# Nanobody edits against a NifB/NifX family protein

The target is a NifB/NifX family molybdenum-iron cluster-binding protein from Sulfuricurvum sp. The surface covered by the binder, a 115-residue nanobody, spans β-strands, a neighboring helical face and nearby loops, and mixes hydrophobic, polar and charged side chains.

Target sequence: MIIAMPIRTSSLDAALAPLFGNAKFFAFATDATQIDVIKMEQLGGRDVARTLIANNVDVLITSHLGLNPFALLKSYGIKVYFAGEERLTISDALKLFYANELAEVTSDNFDSLLGEHDHHGETHGHSHSHGHTCCTQHSHA

Starting nanobody: QLQLVESGGGLVQAGGSMRLSCAASRNVAGISVGWHRQAPGKQRELVAKIFHSLTSYADSVKGRFTISRDNTKNTVYLQMNSLKVEDTAVYYCAASDFFTLTTYWGQGTQVTVSS

The predicted pose of the binder on its target:
Amino acid sequence: MIIAMPIRTSSLDAALAPLFGNAKFFAFATDATQIDVIKMEQLGGRDVARTLIANNVDVLITSHLGLNPFALLKSYGIKVYFAGEERLTISDALKLFYANELAEVTSDNFDSLLGEHDHHGETHGHSHSHGHTCCTQHSHA
Amino acid sequence: QLQLVESGGGLVQAGGSMRLSCAASRNVAGISVGWHRQAPGKQRELVAKIFHSLTSYADSVKGRFTISRDNTKNTVYLQMNSLKVEDTAVYYCAASDFFTLTTYWGQGTQVTVSS
């Protein structure tokens, strides 16, 4: 199983990036201790998704994902998990994933977890705005 | 263009071991390399993959097969232990660059496991 995560820097303990298609780096992991970092060419969300599909990625953990890349990943059997609104490192995200504490993104919960409502940059990301709960609870509402 | 040549296949008894080699015409250090197999009447399936420092395996071979790479020889290996009759297949080496998405295939090598 190969897990992909967009990350902010090239460090093996980098924080997850707030973007998917324009993330400068991706981390790829088979477990919490086998992690590799790749510098991305700027491809945009569709082409990054195609790259993950062609490289046999099984899981994406992300805080942000557009609807079209999500639909493409899902159509090839790649599962998407929501990393939440808080800053996570690679190791934090993997720990939560293996503990089954991350919400799987589905067609039913995509808007509540990753919806394209104006997030006003990083400040409040209207994802917290109305009736939201912790990230895991959003996936089941 | 990348050329791949598999070798090391043949006949082996169940419970035996075999090592396949995939020789590349150039350096594969930054390239994803996988071993695939196709049994008669079945679809080709990914068996093992090495991608940078990461390895992954199909559930049917976990704990029995090991993929490895020697970048000084431009060669990727598949060590197959505890072989079963159901491992009988043509084994193909495949390589792709992470971004170009082009896949290069070898010609295949036959592995036959007898009971």

The target's strands carry F28, T30, Q34, D36 and I38, while R50, T51, A54 and N55 are helical. Nanobody numbering is sequential along the chain. Each mutant is made from and compared with the template, the best design so far. All structures and outcomes here are predictions from a model, untested by experiment.

## S53G/F98Y

In CDR2, the backbone of S53 hydrogen-bonds to target D36. In CDR3, F98 lies against target F28, I38, M40, T51 and N55, and its backbone bonds to N55. The pair of edits is disfavored by the calculation. No reliable binding pose emerges, so added backbone flexibility and the new hydroxyl both remain possible causes.

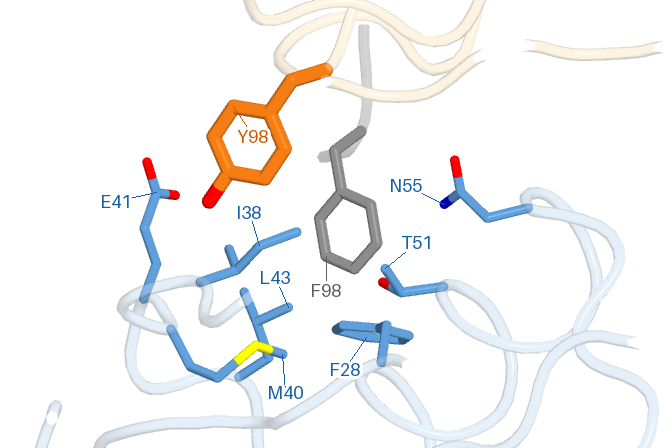
F98Y is overlaid on the template's pose, with the old side chain gray, the new one orange, and target residues including F28, I38 and N55 blue. The close-ups each come from a single predicted structure, whose polar contacts are dashed; a bond that most other predictions lack is treated as absent in the text.

## H52K/L54H

Both edits fall in CDR2, where H52 contacts target D36 and I38, and L54 rests on target F28, T30, Q34 and D36. Together they are predicted to weaken binding greatly. The mutant cannot be placed with confidence. Histidine may suit the leucine's site poorly, but its effect is not separated from the lysine's.

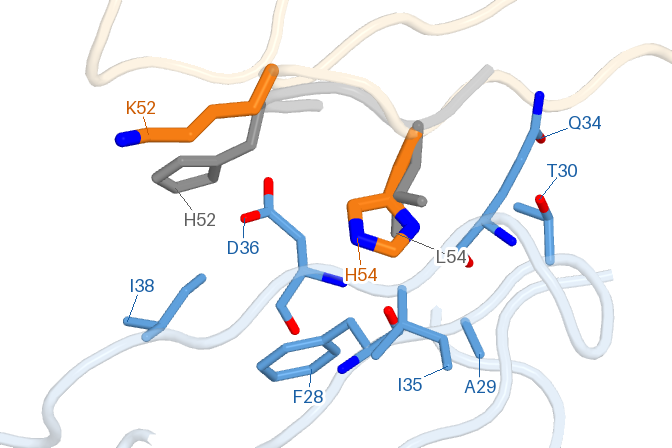
H52K/L54H is overlaid on the template's pose near target F28, T30, D36 and I38.

## S53Y/L101E

This mutant enlarges S53, whose backbone bonds to target D36, and puts a charge at L101 in CDR3, which leans on target R50 and A54. It is computed to be unfavorable. Its pose is uncertain, and either the added bulk or the loss of hydrophobic contact could be responsible.

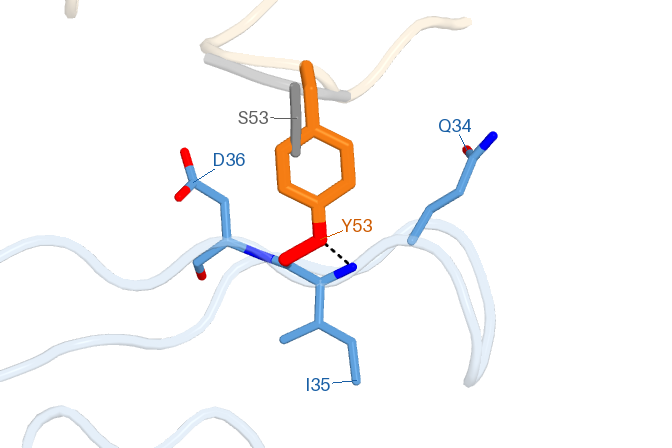
S53Y is shown beside target Q34, I35 and D36.

## L54V

Valine shortens the leucine that covers target F28, T30, Q34 and D36. The calculation disfavors the edit and gives no dependable pose. Valine branches closer to the backbone and may fail to reproduce leucine's fit on the strands.

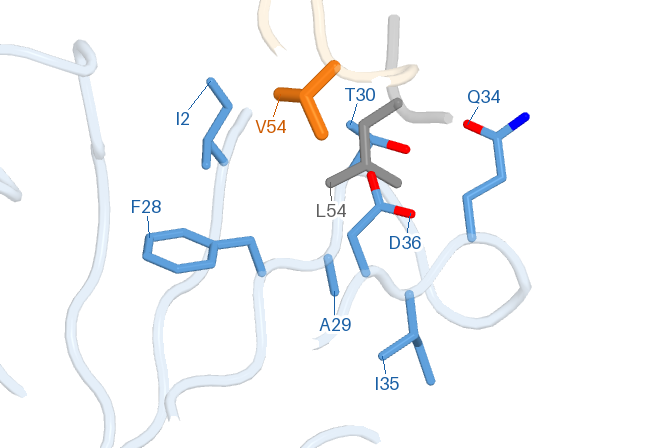
L54V is shown with target F28, T30, Q34 and D36.

## F98H

A smaller, more polar ring replaces F98, which sits among target F28, I38, M40, T51 and N55. Predicted binding is essentially unchanged, and the template is kept.

The nanobody shifts, leaving H98 only grazing target Q42, R50, T51 and A54. Binder S32 gains hydrogen bonds to target N55 and N56, while binder K49 loses its bond to target N55, and binder H52 and F99 lose packing against target D36 and M40, respectively. These gains and losses may cancel.

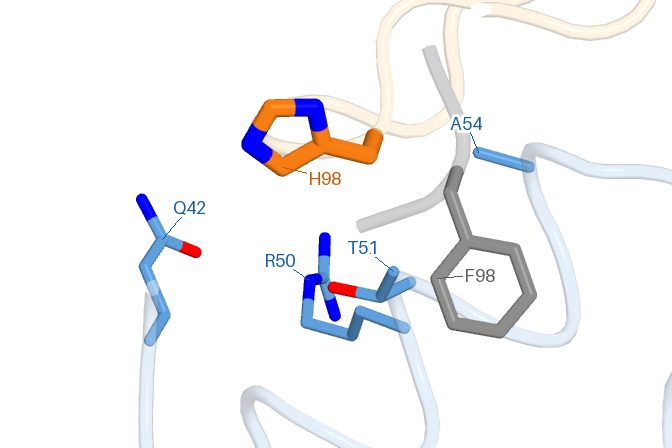
F98H is shown near target Q42, R50, T51 and A54, with the template overlaid on the new pose.

## L101H

Histidine replaces the leucine lying against target R50 and A54. This is predicted to weaken binding, and the complex is poorly defined. A polar ring probably matches alanine's methyl group and arginine's hydrocarbon stem less well than leucine does.

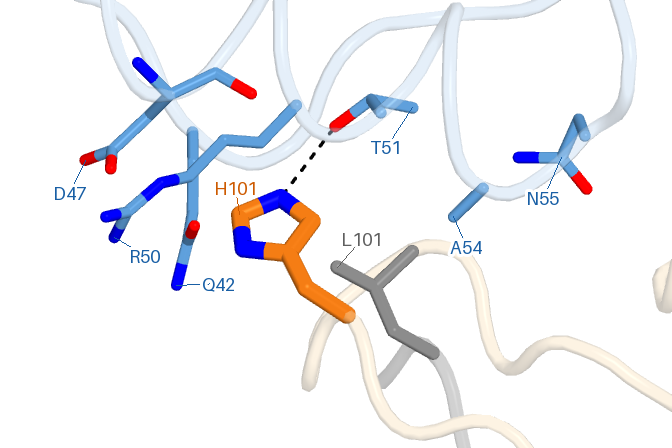
L101H is shown with target R50, T51 and A54.

## L54T

Threonine brings a short side chain with a hydroxyl to the leucine's site on target F28, T30, Q34 and D36. The edit is computed to be unfavorable. No clear pose results, but threonine shares valine's shape and offers still less nonpolar surface.

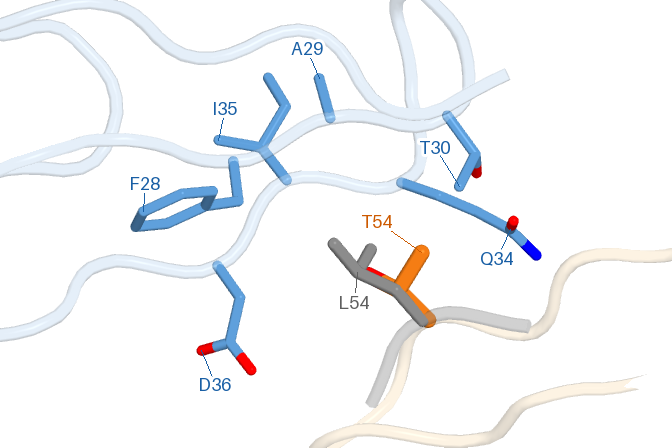
L54T is overlaid on the template's pose beside target F28, T30, Q34 and D36.

## L54I

Isoleucine keeps the size and hydrophobicity of the leucine on target F28, T30, Q34 and D36, but moves its branch point. It is disfavored by the calculation, with no trustworthy pose. Valine, threonine and isoleucine all branch at the β-carbon, which suggests that shape matters here as well as hydrophobicity.

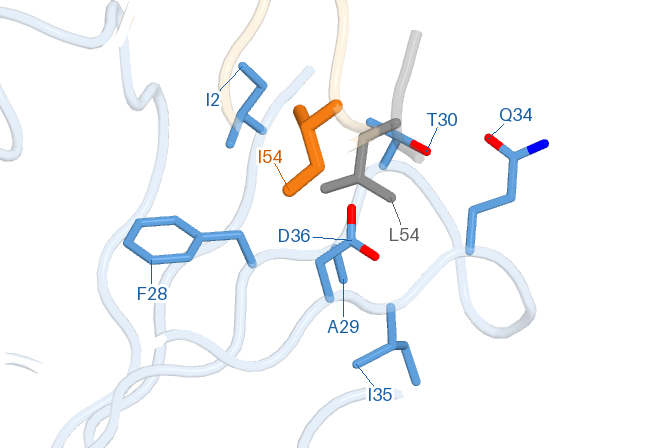
L54I is shown among target I2, F28, T30 and D36.

## L101Q

An amide replaces the nonpolar tip of L101, next to target R50 and A54. The edit is predicted to weaken binding. The new contacts are uncertain, but the agreement with L101H points to a preference for nonpolar contact on this helix.

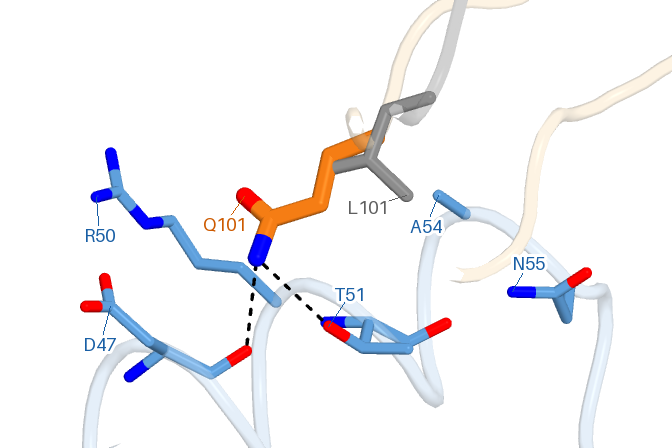
L101Q is shown near target D47, R50 and A54.

## K49R/S96H

K49 in CDR2 touches target N55 and hydrogen-bonds to its backbone, whereas S96 in CDR3 has no consistent target partner. Enlarging both is computed to be unfavorable. Crowding is possible, but without a reliable pose or single edits the cause stays open.

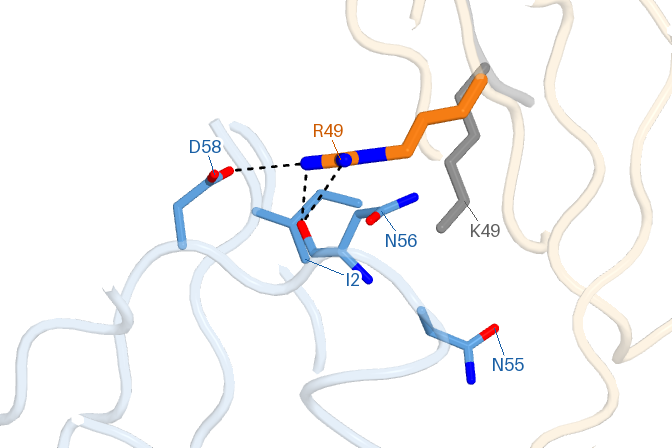
K49R is shown with target I2, N55, N56 and D58.

## H52R

Arginine replaces the histidine that contacts target D36 and I38. The edit is predicted to strengthen binding greatly, and this mutant becomes the template.

R52 keeps both contacts and adds a salt bridge to target D36. Its long, positively charged side chain likely suits an acid with a hydrophobic neighbor. The pose also shifts, which may contribute. Binder S32 gains hydrogen bonds to target N55 and N56, binder K49 and S53 lose theirs to target N55 and D36, respectively, and binder F98 leaves target F28.

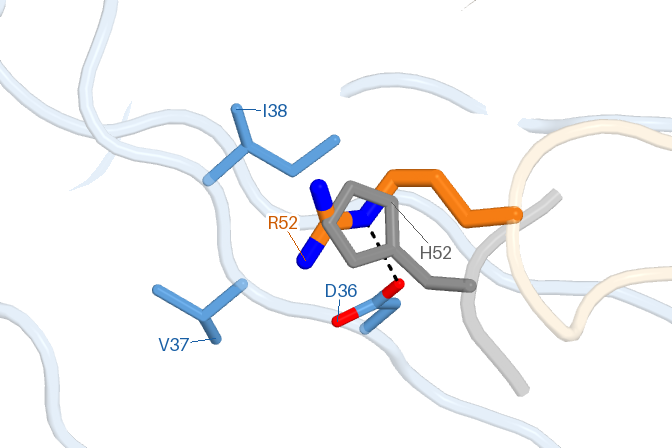
H52R is shown beside target D36, V37 and I38.

## F98Y/L101W

In the new template, F98 contacts target Q42, D47, R50 and T51, and L101 contacts target R50, I53, A54 and Y76. Enlarging both is strongly disfavored by the calculation. No convincing pose is found. CDR3 may lack room against the helix, though neither edit can be singled out.

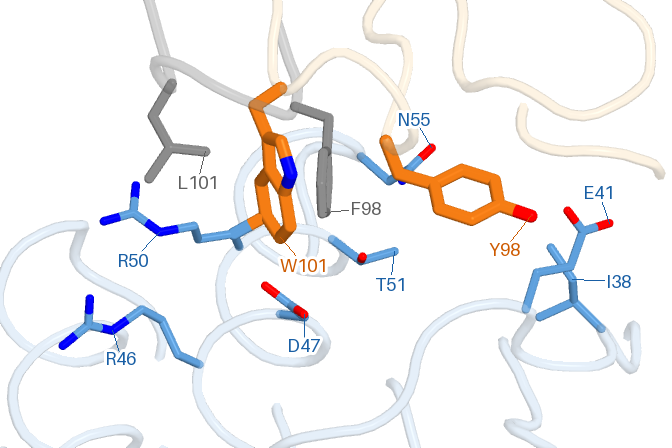
F98Y/L101W is shown with target D47, R50, T51 and N55.

## F51P/T55A

In CDR2, F51 rests on target F28, I38 and N55, while T55 only brushes target T30 and Q34. The pair is computed to be highly unfavorable, leaving the pose unresolved. Proline might distort the backbone next to binder R52, but the alanine could also contribute.

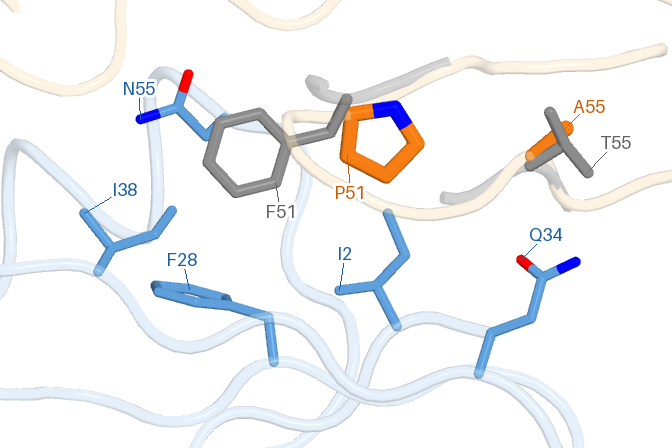
F51P/T55A is overlaid on the template's pose near target F28, Q34, I38 and N55.

## F98A

This edit removes the ring from F98, which touches target Q42, D47, R50 and T51 and bonds to R50 through its backbone. It is favored by the calculation and joins H52R in the template.

A98 makes only glancing contact with target R50, T51 and A54, and binder S32 loses its backbone hydrogen bond to target N55. These contacts do not explain the gain. Together with the neutral F98H, the result suggests that the phenyl ring is dispensable.

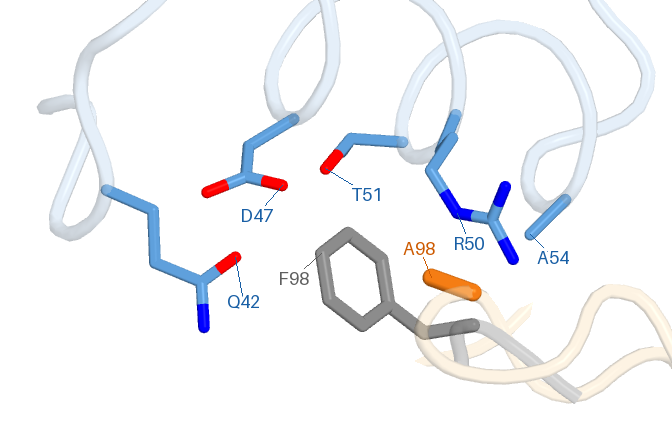
F98A is shown with target Q42, D47, R50, T51 and A54.

## S56W

Tryptophan replaces a CDR2 serine that hydrogen-bonds to the backbone of target M1. This is predicted to weaken binding sharply, and no credible pose remains. The edit removes the hydroxyl and probably crowds the target's N-terminus.

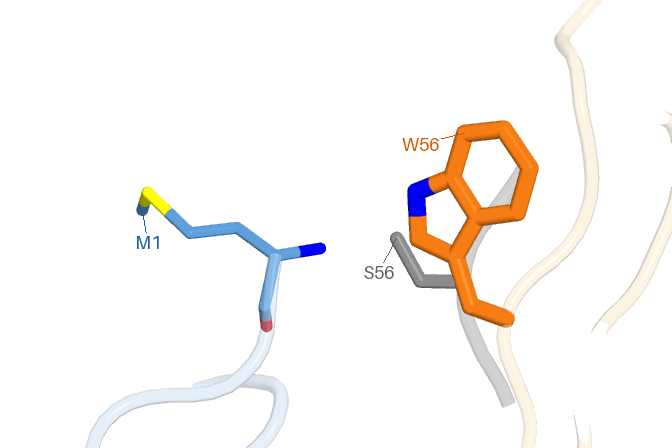
S56W is shown beside target M1.

## T55H/A98Q

Both residues make only light contact, T55 with target T30 and A98 with target R50, T51 and A54. The mutant is disfavored by the calculation. The larger side chains skim the same partners. Binder S53 gains a hydrogen bond to target D36 while binder R52 loses packing there, a possibly poor trade that cannot be assigned to either edit.

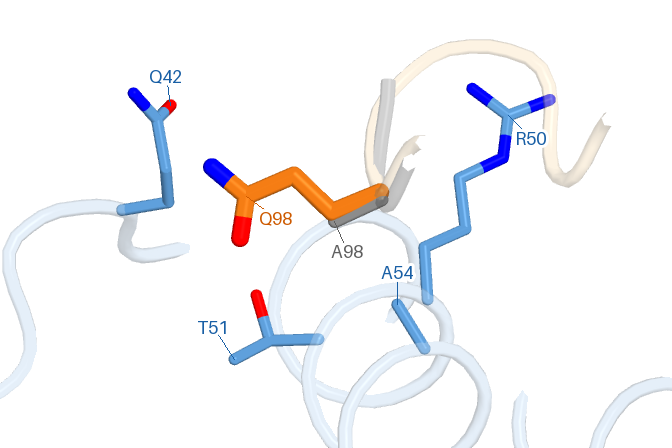
A98Q is shown near target Q42, R50, T51 and A54.

## D97Y

A large aromatic residue replaces D97 in CDR3, which scarcely reaches target A54. The edit is computed to be very unfavorable, and the pose becomes uncertain. So faint a contact does not explain the loss, though the aspartate may help shape the loop.

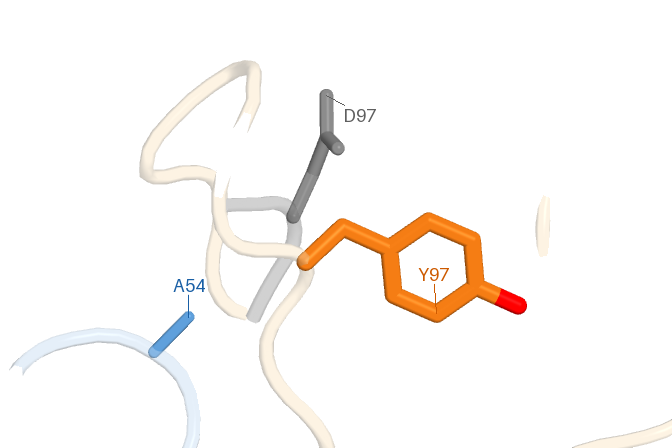
D97Y is shown next to target A54.

## F51L/F99E

F51 lies against target F28, I38 and N55, and the backbone of F99 in CDR3 hydrogen-bonds to target R50. The pair is predicted to strengthen binding, and both edits are kept.

L51 still packs against target F28 and N55, and binder S56 gains packing with target M1. E99 has only marginal contact with target R50, with no salt bridge. A better leucine fit or longer-range charge attraction could help, but the two effects are not separated.

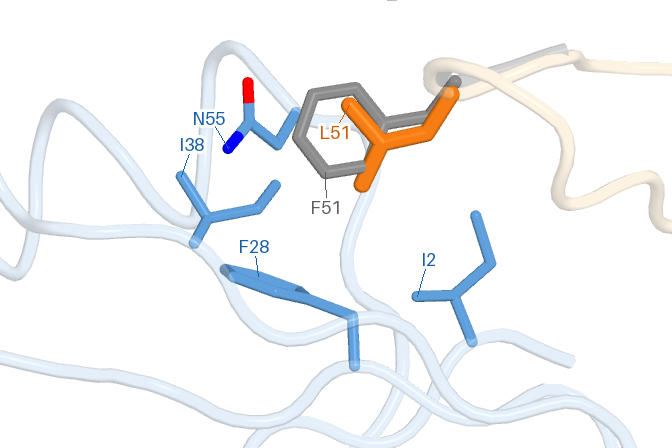
F51L is shown with target I2, F28, I38 and N55.

## F51L/H52R/F98A/F99E

The best design overall carries these four edits and is predicted to bind far more strongly than the start, with a confidently modelled interface.

Final nanobody: QLQLVESGGGLVQAGGSMRLSCAASRNVAGISVGWHRQAPGKQRELVAKILRSLTSYADSVKGRFTISRDNTKNTVYLQMNSLKVEDTAVYYCAASDAETLTTYWGQGTQVTVSS

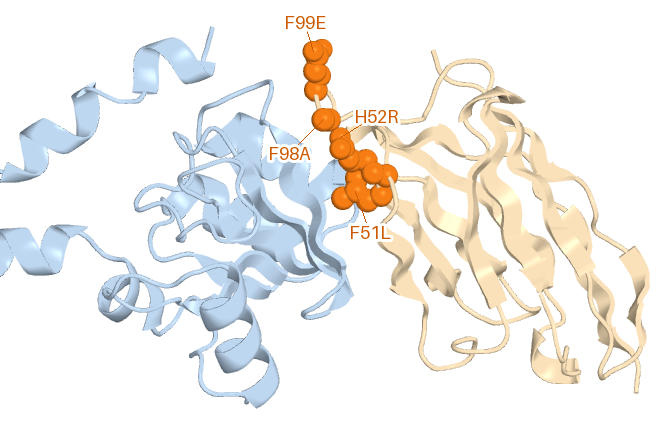
The whole complex is shown with the target pale blue, the binder pale orange, and the side chains of F51L/H52R/F98A/F99E as orange spheres.

## What this target wants from a binder

On the target's strands, the predictions favor arginine at binder position 52, pairing with target D36 and lying against I38. They also favor leucine at 54, over target F28, T30, Q34 and D36. A hydrophobic residue at binder position 51 spans target F28 and N55.

On the helical face, they favor leucine at binder position 101, against target R50, I53 and Y76, and alanine over phenylalanine at 98. Glutamate at binder position 99 is supported only in combination with L51. Polar residues complete the modelled interface: binder S32 bonds to target N55 and N56, binder K49 forms a salt bridge with target D58, and binder S56 bonds to the backbone of target M1.

In the binder, the predictions argue against β-branched residues at 54, polar replacements at 101, and bulky aromatics at 56 or 97.